Researcher: Which surface of the target does the binder cover?

Modeller: A mostly helical patch on a TnpB family RNA-guided endonuclease from Bacilli, with hydrophobic side chains bordered by polar ones. No assay stands behind this discussion; a model predicts every structure and every effect on binding.

Researcher: The target sequence is MYKGIEGKIYPNKVQQRLINHTFGHSRFVWNQMLAMLNTRYDNNPNVRCLSYNALSILLTQLKKEHPWLKEVDAKALQNSVKTLRETFDRFFNKQSNYPRFKSGKIFKQTYKTLESTIRFNANQRYIKLPKLGWVKCRLSLQHLNNDRIKSVTVIRKSNNNYYISVLVESENQ

The starting binder, a two-helix miniprotein, is QKASPEELLEQFEDVRKWVKKSYDKRIKRAKKKGSSKKKIEKLKAQKKFKLSLLDAIIKELKEKVKEEKKKKQ

Computed backbone of the complex, before any changes:
């Protein structure tokens, strides 16, 4: 069983810049992948989405062509691709609409990550995130087990208002 | 699920086929419609970029498939 734990984060200016680059780069990867997949689907609507490892190969080649993609959390980019694949699966199972291009014009931006190095310090005043180092945070008053963290979503709700949502595996069912 | 090198090659050759056909149709329609030279050149540049990206992937996969066929002989 999983539960979500939310907290406000207080990134410094360098961390904010990298968070915002990660939003933009994750969106770029999603839109580039979708544009290519649309050409297949538009010409043959019975064709299913590419395999996961095909999409991973595409991401690797995109990084070669756009080296600036390497400057952000790699798991965030991989998750953007994984989420796109899952959205196609839901579409073909009639559980969702066809995937849409993402816009940077809305205030709320998110990226999702998981890496073995993600953890809170002992008093839970800081979270260590890939490429960001230790980010100051304020959680609700719930103690977290670092070994149970399944993912972290980084959220910008408005200018200078950043949050995390931590997916944690409960020990009870 | 992990596709084999041969399955990956089939997938990327299929993607390449439809990317090329899609851009060829879009460029032809843009020319018939009288679209600006800038718009047509943008479509041509996008086509070239995507096909070059796919061709690099296909080349690597063809080498991998060839090596795997040698091992099975």
């Amino acid at each position: 069983m999983y539960k979500g734990i939310e907290g406000k984060i207080y990134p410094n200016k360098v961390q904010q810049r990298l968070i915002n680059h990660t939003f933009g780069h994750s969106r770029f990867v999603w839109n580039q992948m979708l544009a290519m997949l649309n050409t297949r689907y538009d010409n043959n609507p019975n064709v299913r989405c590419l395999s996961y490892n095909a999409l991973s190969i595409l991401l690797t080649q995109l990084k070669k062509e756009h080296p600036w993609l390497k400057e952000v959390d790699a798991k965030a980019l991989q998750n953007s691709v994984k989420t796109l694949r899952e959205t196609f699966d839901r579409f073909f199972n009639k559980q969702s609409n066809y995937p849409r291009f993402k816009s940077g014009k809305i205030f709320k931006q998110t990226y999702k990550t998981l890496e073995s190095t993600i953890r809170f310090n002992a008093n839970q005043r800081y979270i260590k995130l890939p490429k960001l180092g230790w980010v100051k945070c304020r959680l609700s008053l719930q103690h977290l087990n670092n070994d149970r963290i399944k993912s972290v979503t980084v959220i910008r709700k408005s200018n200078n208002n950043y949050y995390i949502s931590v997916l944690v595996e409960s020990e009870n069912q | 699920q992990k596709a084999s090198p041969e399955e990956l090659l089939e997938q990327f050759e299929d993607v390449r086929k439809w990317v090329k056909k899609s851009y060829d149709k879009r460029i032809k329609r843009a020319k018939k419609k009288g679209s600006s030279k800038k718009k047509i050149e943008k479509l041509k540049a996008q086509k070239k970029f995507k096909l070059s990206l796919l061709d690099a992937i296909i080349k690597e996969l063809k080498e991998k498939v060839k090596e795997e066929k040698k091992k099975k002989q």

Should glutamate in place of binder Val15, with leucine in place of Phe12, go into affinity maturation?

Modeller: No; predicted binding falls sharply. In the first helix, Phe12 rests on target Ala54, Ile57 and Leu58, and Val15 on target Leu50. The variant has no reliable pose. Shrinking one hydrophobic side chain and charging another could each be costly.

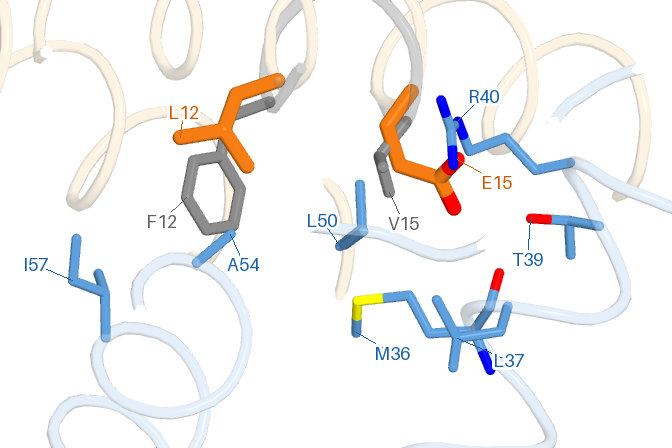
Glutamate at 15 and leucine at 12, overlaid on the earlier pose near target Leu50, Ala54 and Ile57, with old side chains gray, new ones orange and target residues blue. In every panel, a dashed line is a polar contact in that particular model; only those that persist from model to model count as bonds in the text.

Researcher: Is binding better with glutamine in place of Lys25 and leucine in place of Ala56?

Modeller: It is predicted to be worse. Position 25 loses its marginal contact with target Asn43, while Leu56 packs against target Gln61, which alanine only grazes. These contacts don't explain the decline.

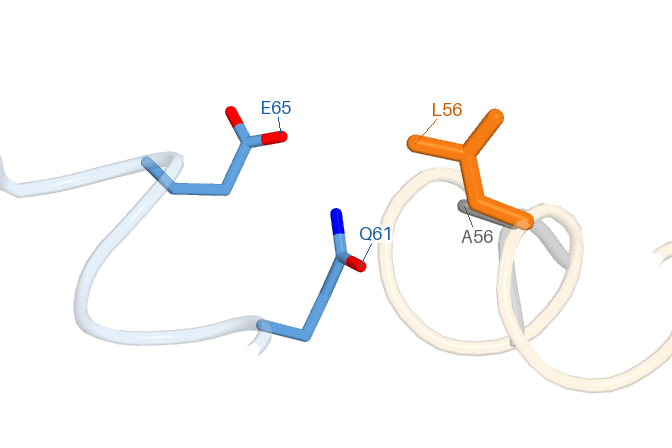
Leucine at 56, with target Gln61 and Glu65.

Researcher: Does tyrosine in place of Lys2, with asparagine in place of Phe12, lose affinity?

Modeller: Yes, heavily, in the prediction. Lys2 lies against target Asn53, but the variant finds no convincing placement. Small, polar asparagine probably suits Phe12's hydrophobic site poorly, though tyrosine may contribute.

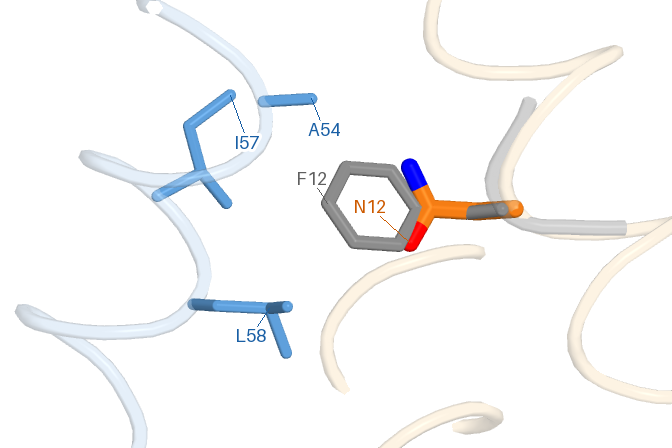
Asparagine at 12, overlaid on the earlier pose by target Ala54, Ile57 and Leu58.

Researcher: Should aspartate in place of Val15 and tyrosine in place of Val19 go forward?

Modeller: No; they seem to undermine modelled binding severely. The valines cover target Leu50 and Thr39 respectively, and without them the pose is uncertain. A charge beside leucine, or a bulky ring beside threonine, may fit badly.

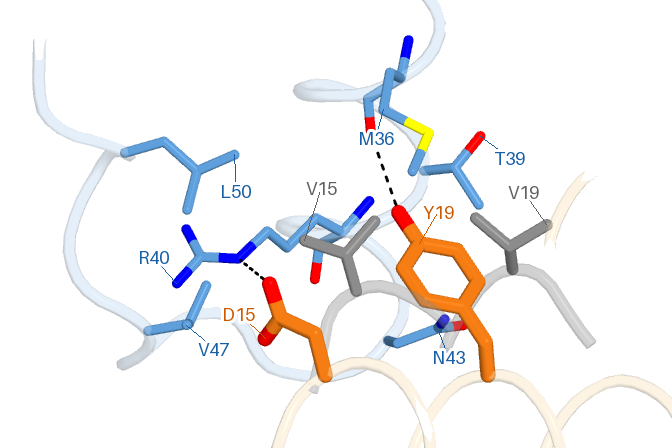
Aspartate at 15 and tyrosine at 19, near target Leu50 and Thr39.

Researcher: Is binding better with methionine in place of both Leu53 and Ala56?

Modeller: No, the model rates it worse. In the second helix, position 53 keeps target Gln61 but trades Leu62 for Met36, while Met56 only brushes Gln61. Binder Lys50 gains a hydrogen bond to target Gln32, yet binder Phe49, Lys50 and Ile57 lose packing against target His66, Met36 and Leu58 respectively. The longer chains may unsettle this helix.

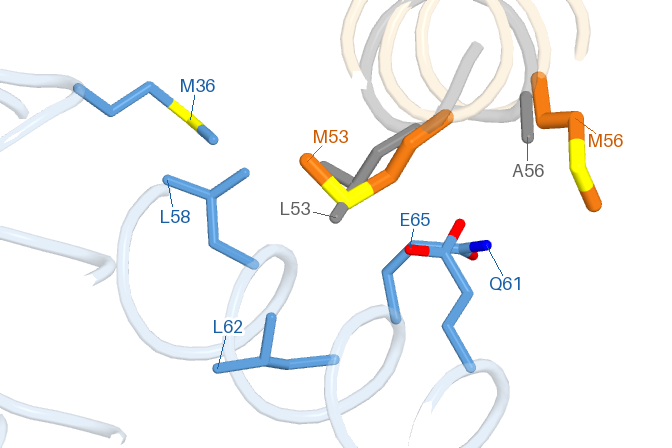
Methionines at 53 and 56, with target Met36, Gln61 and Leu62.

Researcher: Does serine in place of Val19, with tyrosine in place of Glu60, lose affinity?

Modeller: Yes, a large loss is predicted, with no dependable pose. Serine offers target Thr39 less nonpolar surface, and tyrosine cannot reproduce Glu60's salt bridge to target Lys64. Either could matter.

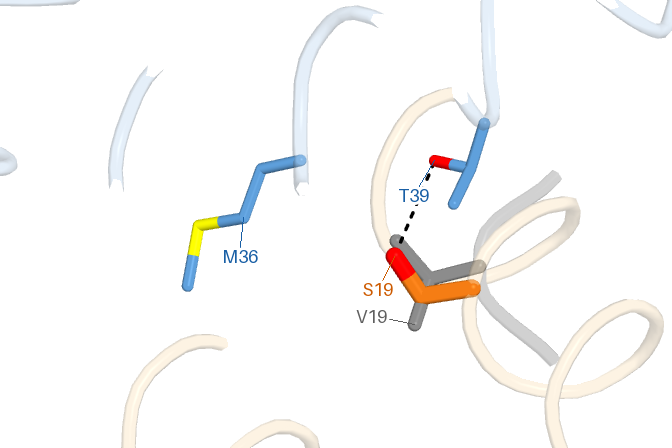
Serine at 19, with target Met36 and Thr39.

Researcher: Should isoleucine in place of Val15 and leucine in place of binder Ile57 go forward?

Modeller: No; predicted binding is far weaker. Val15 meets target Leu50, and binder Ile57 meets the target's Ile57, Leu58 and Gln61. Both changes stay hydrophobic, yet no trustworthy pose emerges, so shape may matter at one or both sites.

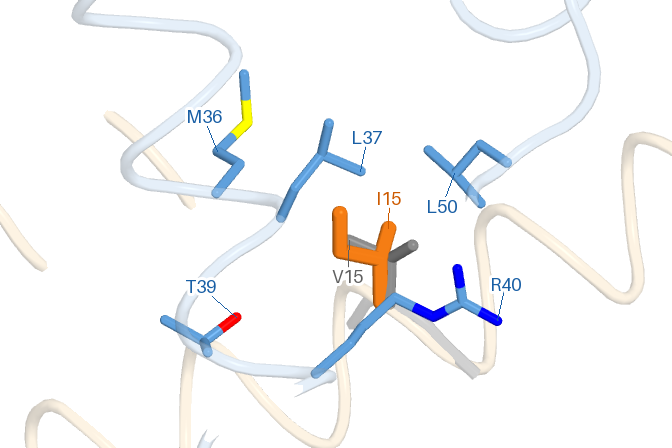
Isoleucine at 15, near target Met36, Arg40 and Leu50.

Researcher: Is binding better with glutamine in place of Ala3 and methionine in place of Leu8?

Modeller: No, it is predicted to be much worse. Leu8 spans target Asn53, Ala54 and Ile57; methionine keeps only Ile57. Position 3 exchanges a backbone hydrogen bond with target Asn53 for a hydrogen bond to Ser51. Binder Gln11 loses its bonds to Ser51, and Lys2 leaves Asn53, suggesting that this whole end loosens.

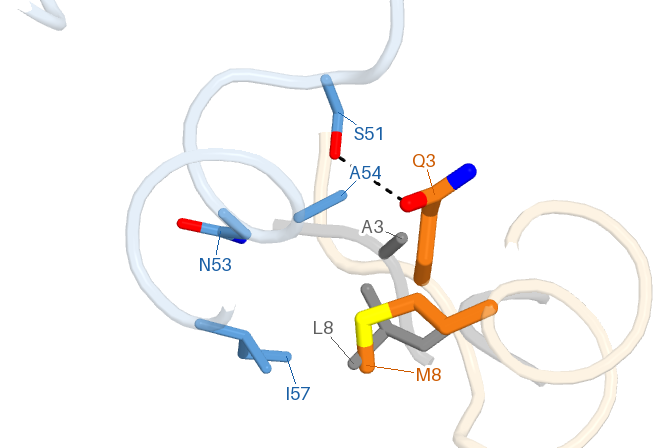
Glutamine at 3 and methionine at 8, with target Ser51, Asn53, Ala54 and Ile57.

Researcher: Does histidine in place of Trp18, with valine in place of Leu53, lose affinity?

Modeller: No, it gains predicted affinity and replaces the starting design as the running best. His18 keeps tryptophan's packing on target Thr39, Arg40 and Asn43, and adds a hydrogen bond to Asn43. Val53 retains target Gln61 and Leu62 and adds Glu65. Binder Val19 now reaches target Met36, and Phe49 reaches Leu62. Smaller side chains may let both helices settle closer, though neither change is isolated.

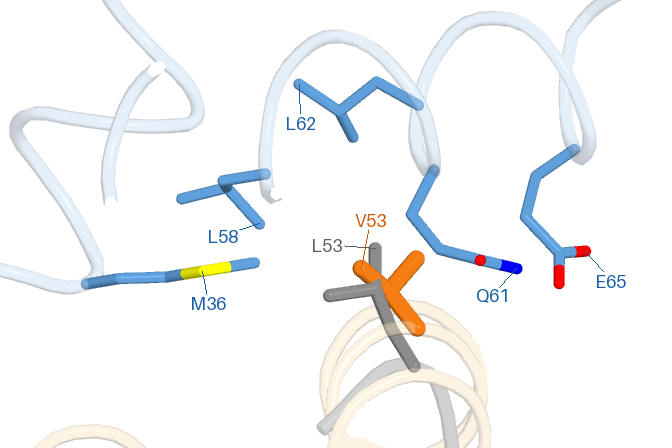
Valine at 53, with target Gln61, Leu62 and Glu65.

Researcher: Should leucine in place of Val15 and lysine in place of Ser52 go forward?

Modeller: Yes; they seem to boost predicted binding, and both join the running best. Val15 touches target Arg40 and Leu50 at this stage; leucine keeps Arg40 and reaches Met36 instead of Leu50. Ser52 hardly meets target Glu65, whereas the longer, positive lysine packs against it and forms a salt bridge. Either or both could explain the gain.

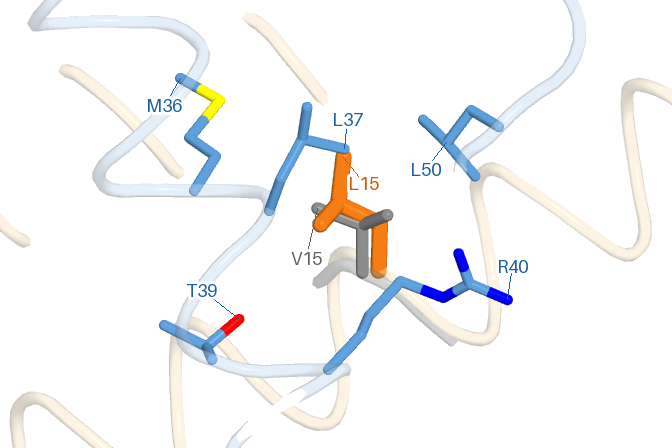
Leucine at 15, with target Met36, Arg40 and Leu50.

Researcher: Is binding better with phenylalanine in place of His18 and glutamate in place of Lys52?

Modeller: No, it is worse in the model. Phenylalanine preserves the packing but cannot hydrogen-bond to target Asn43. Glu52 loses contact with target Glu65, plausibly because like charges repel.

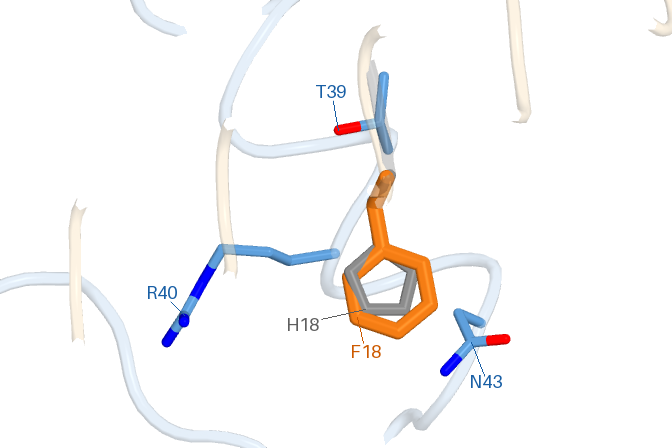
Phenylalanine at 18, with target Thr39, Arg40 and Asn43.

Researcher: Does proline in place of Ala3, with serine in place of Asp24, lose affinity?

Modeller: No, predicted affinity is roughly preserved, and the running best stays. Pro3 packs on target Asn53 instead of hydrogen-bonding to it, and position 24 makes no lasting contact either way. Binder Lys2 leaves Asn53 while Leu15 picks up target Leu50, so the shifts may balance.

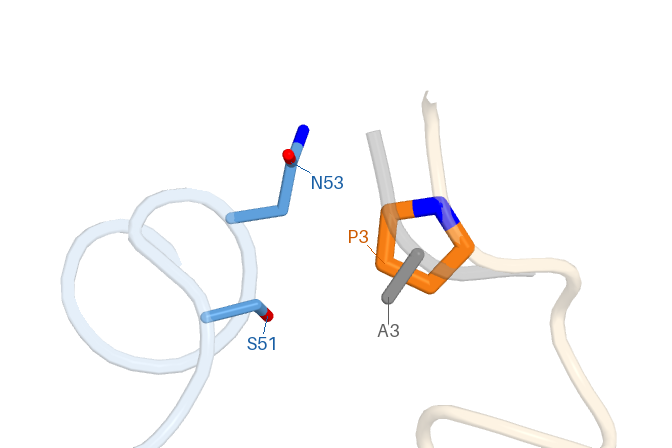
Proline at 3, with target Ser51 and Asn53.

Researcher: Should phenylalanine in place of Gln11 and glutamate in place of Asp14 go forward?

Modeller: No; computed binding drops steeply. Phe11 keeps target Leu50 and adds Asn46 and Ala54, but forfeits glutamine's hydrogen bonds to Ser51. Glu14 lies against Asn46, without aspartate's salt bridge to target Arg40, and binder Leu15 also leaves Arg40. The added packing apparently cannot replace those interactions.

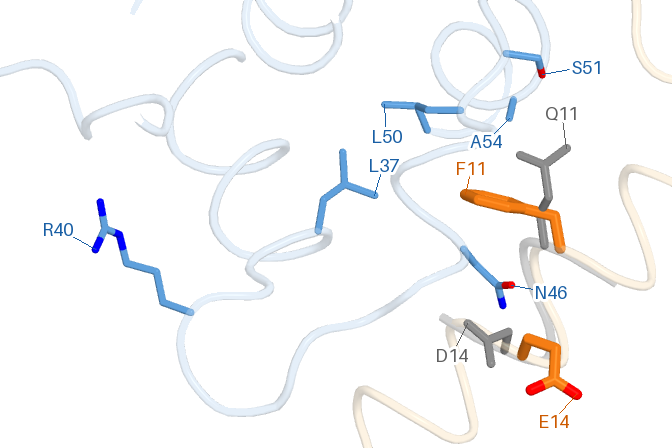
Phenylalanine at 11 and glutamate at 14, with target Arg40, Asn46, Leu50 and Ser51.

Researcher: Is binding better with glutamate in place of Asp14 and alanine in place of Leu15?

Modeller: No, it is predicted to be far worse. Glu14 only skims target Arg40 and Val47, again missing the salt bridge, which suggests that length matters as well as charge. Ala15 loses target Met36 and scarcely reaches Arg40. Binder Val19 also leaves Met36, although His18 gains a backbone hydrogen bond with target Asn43.

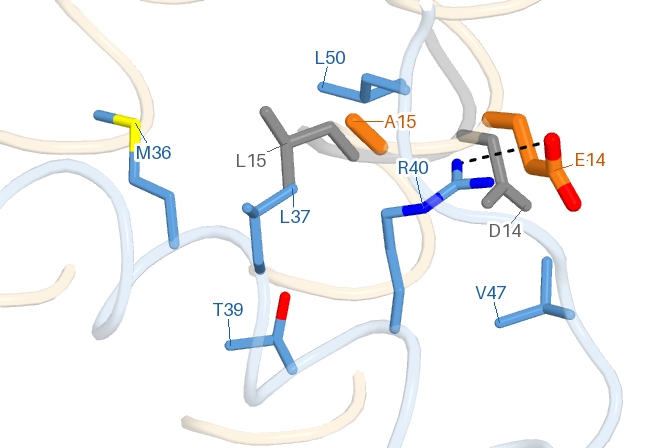
Glutamate at 14 and alanine at 15, with target Met36, Arg40 and Val47.

Researcher: Does proline in place of Val19, with lysine in place of Ser22, lose affinity?

Modeller: Yes, the predicted loss is large. Pro19 gives up target Met36 and only grazes Thr39, and binder His18 stops packing on target Asn43. Lys22 keeps serine's Thr39 contact and adds a salt bridge to target Asp42, while binder Lys50 and Val53 gain target Ala35 and Met36 respectively. Proline may distort the helix enough to outweigh those gains.

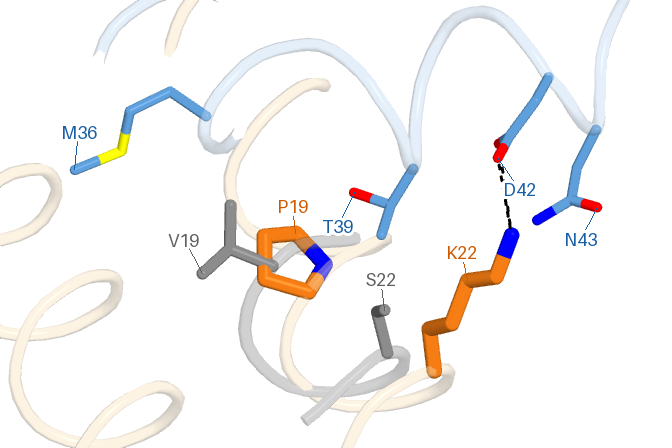
Proline at 19 and lysine at 22, with target Met36, Thr39 and Asp42.

Researcher: Should tyrosine in place of Phe12 and phenylalanine in place of binder Ile57 go forward?

Modeller: No; modelled binding is much poorer, with no credible pose. Both original residues press on target Ile57 and Leu58, where an added hydroxyl or a bulkier ring may not fit.

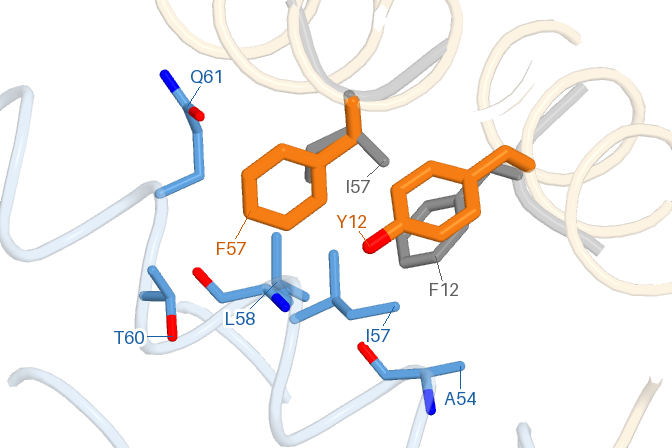
Tyrosine at 12 and phenylalanine at 57, overlaid on the earlier pose by target Ile57, Leu58 and Gln61.

Researcher: Which design is best overall?

Modeller: The one carrying Leu15, His18, Lys52 and Val53. It is predicted to bind far better than the start, with a confidently modelled interface. Its sequence is QKASPEELLEQFEDLRKHVKKSYDKRIKRAKKKGSSKKKIEKLKAQKKFKLKVLDAIIKELKEKVKEEKKKKQ

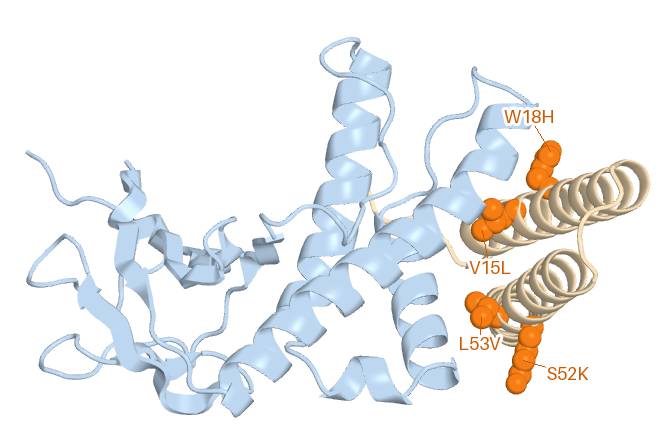
The final complex, target pale blue and binder pale orange, with changed side chains as orange spheres.

Researcher: What does this target want from a binder?

Modeller: Every step pairs changes, so individual preferences are inferences. The predictions favor a closely fitted hydrophobic centre: binder Leu8, Phe12 and Ile57 over the target's Ala54, Ile57 and Leu58, binder Leu15 and Val19 at target Met36, and compact Val53 by target Gln61.

Around it, they favor matched polar partners: binder Gln11 for target Ser51, short, acidic Asp14 for Arg40, hydrogen-bonding His18 for Asn43, and positive Lys52 for Glu65. Positions 3 and 24 look more forgiving.

They argue against acidic residues at 15 or 52, proline within the first helix, trading hydrogen bonds for aromatic bulk, and assuming that similar side chains are interchangeable at 12, 14, 15 or 57.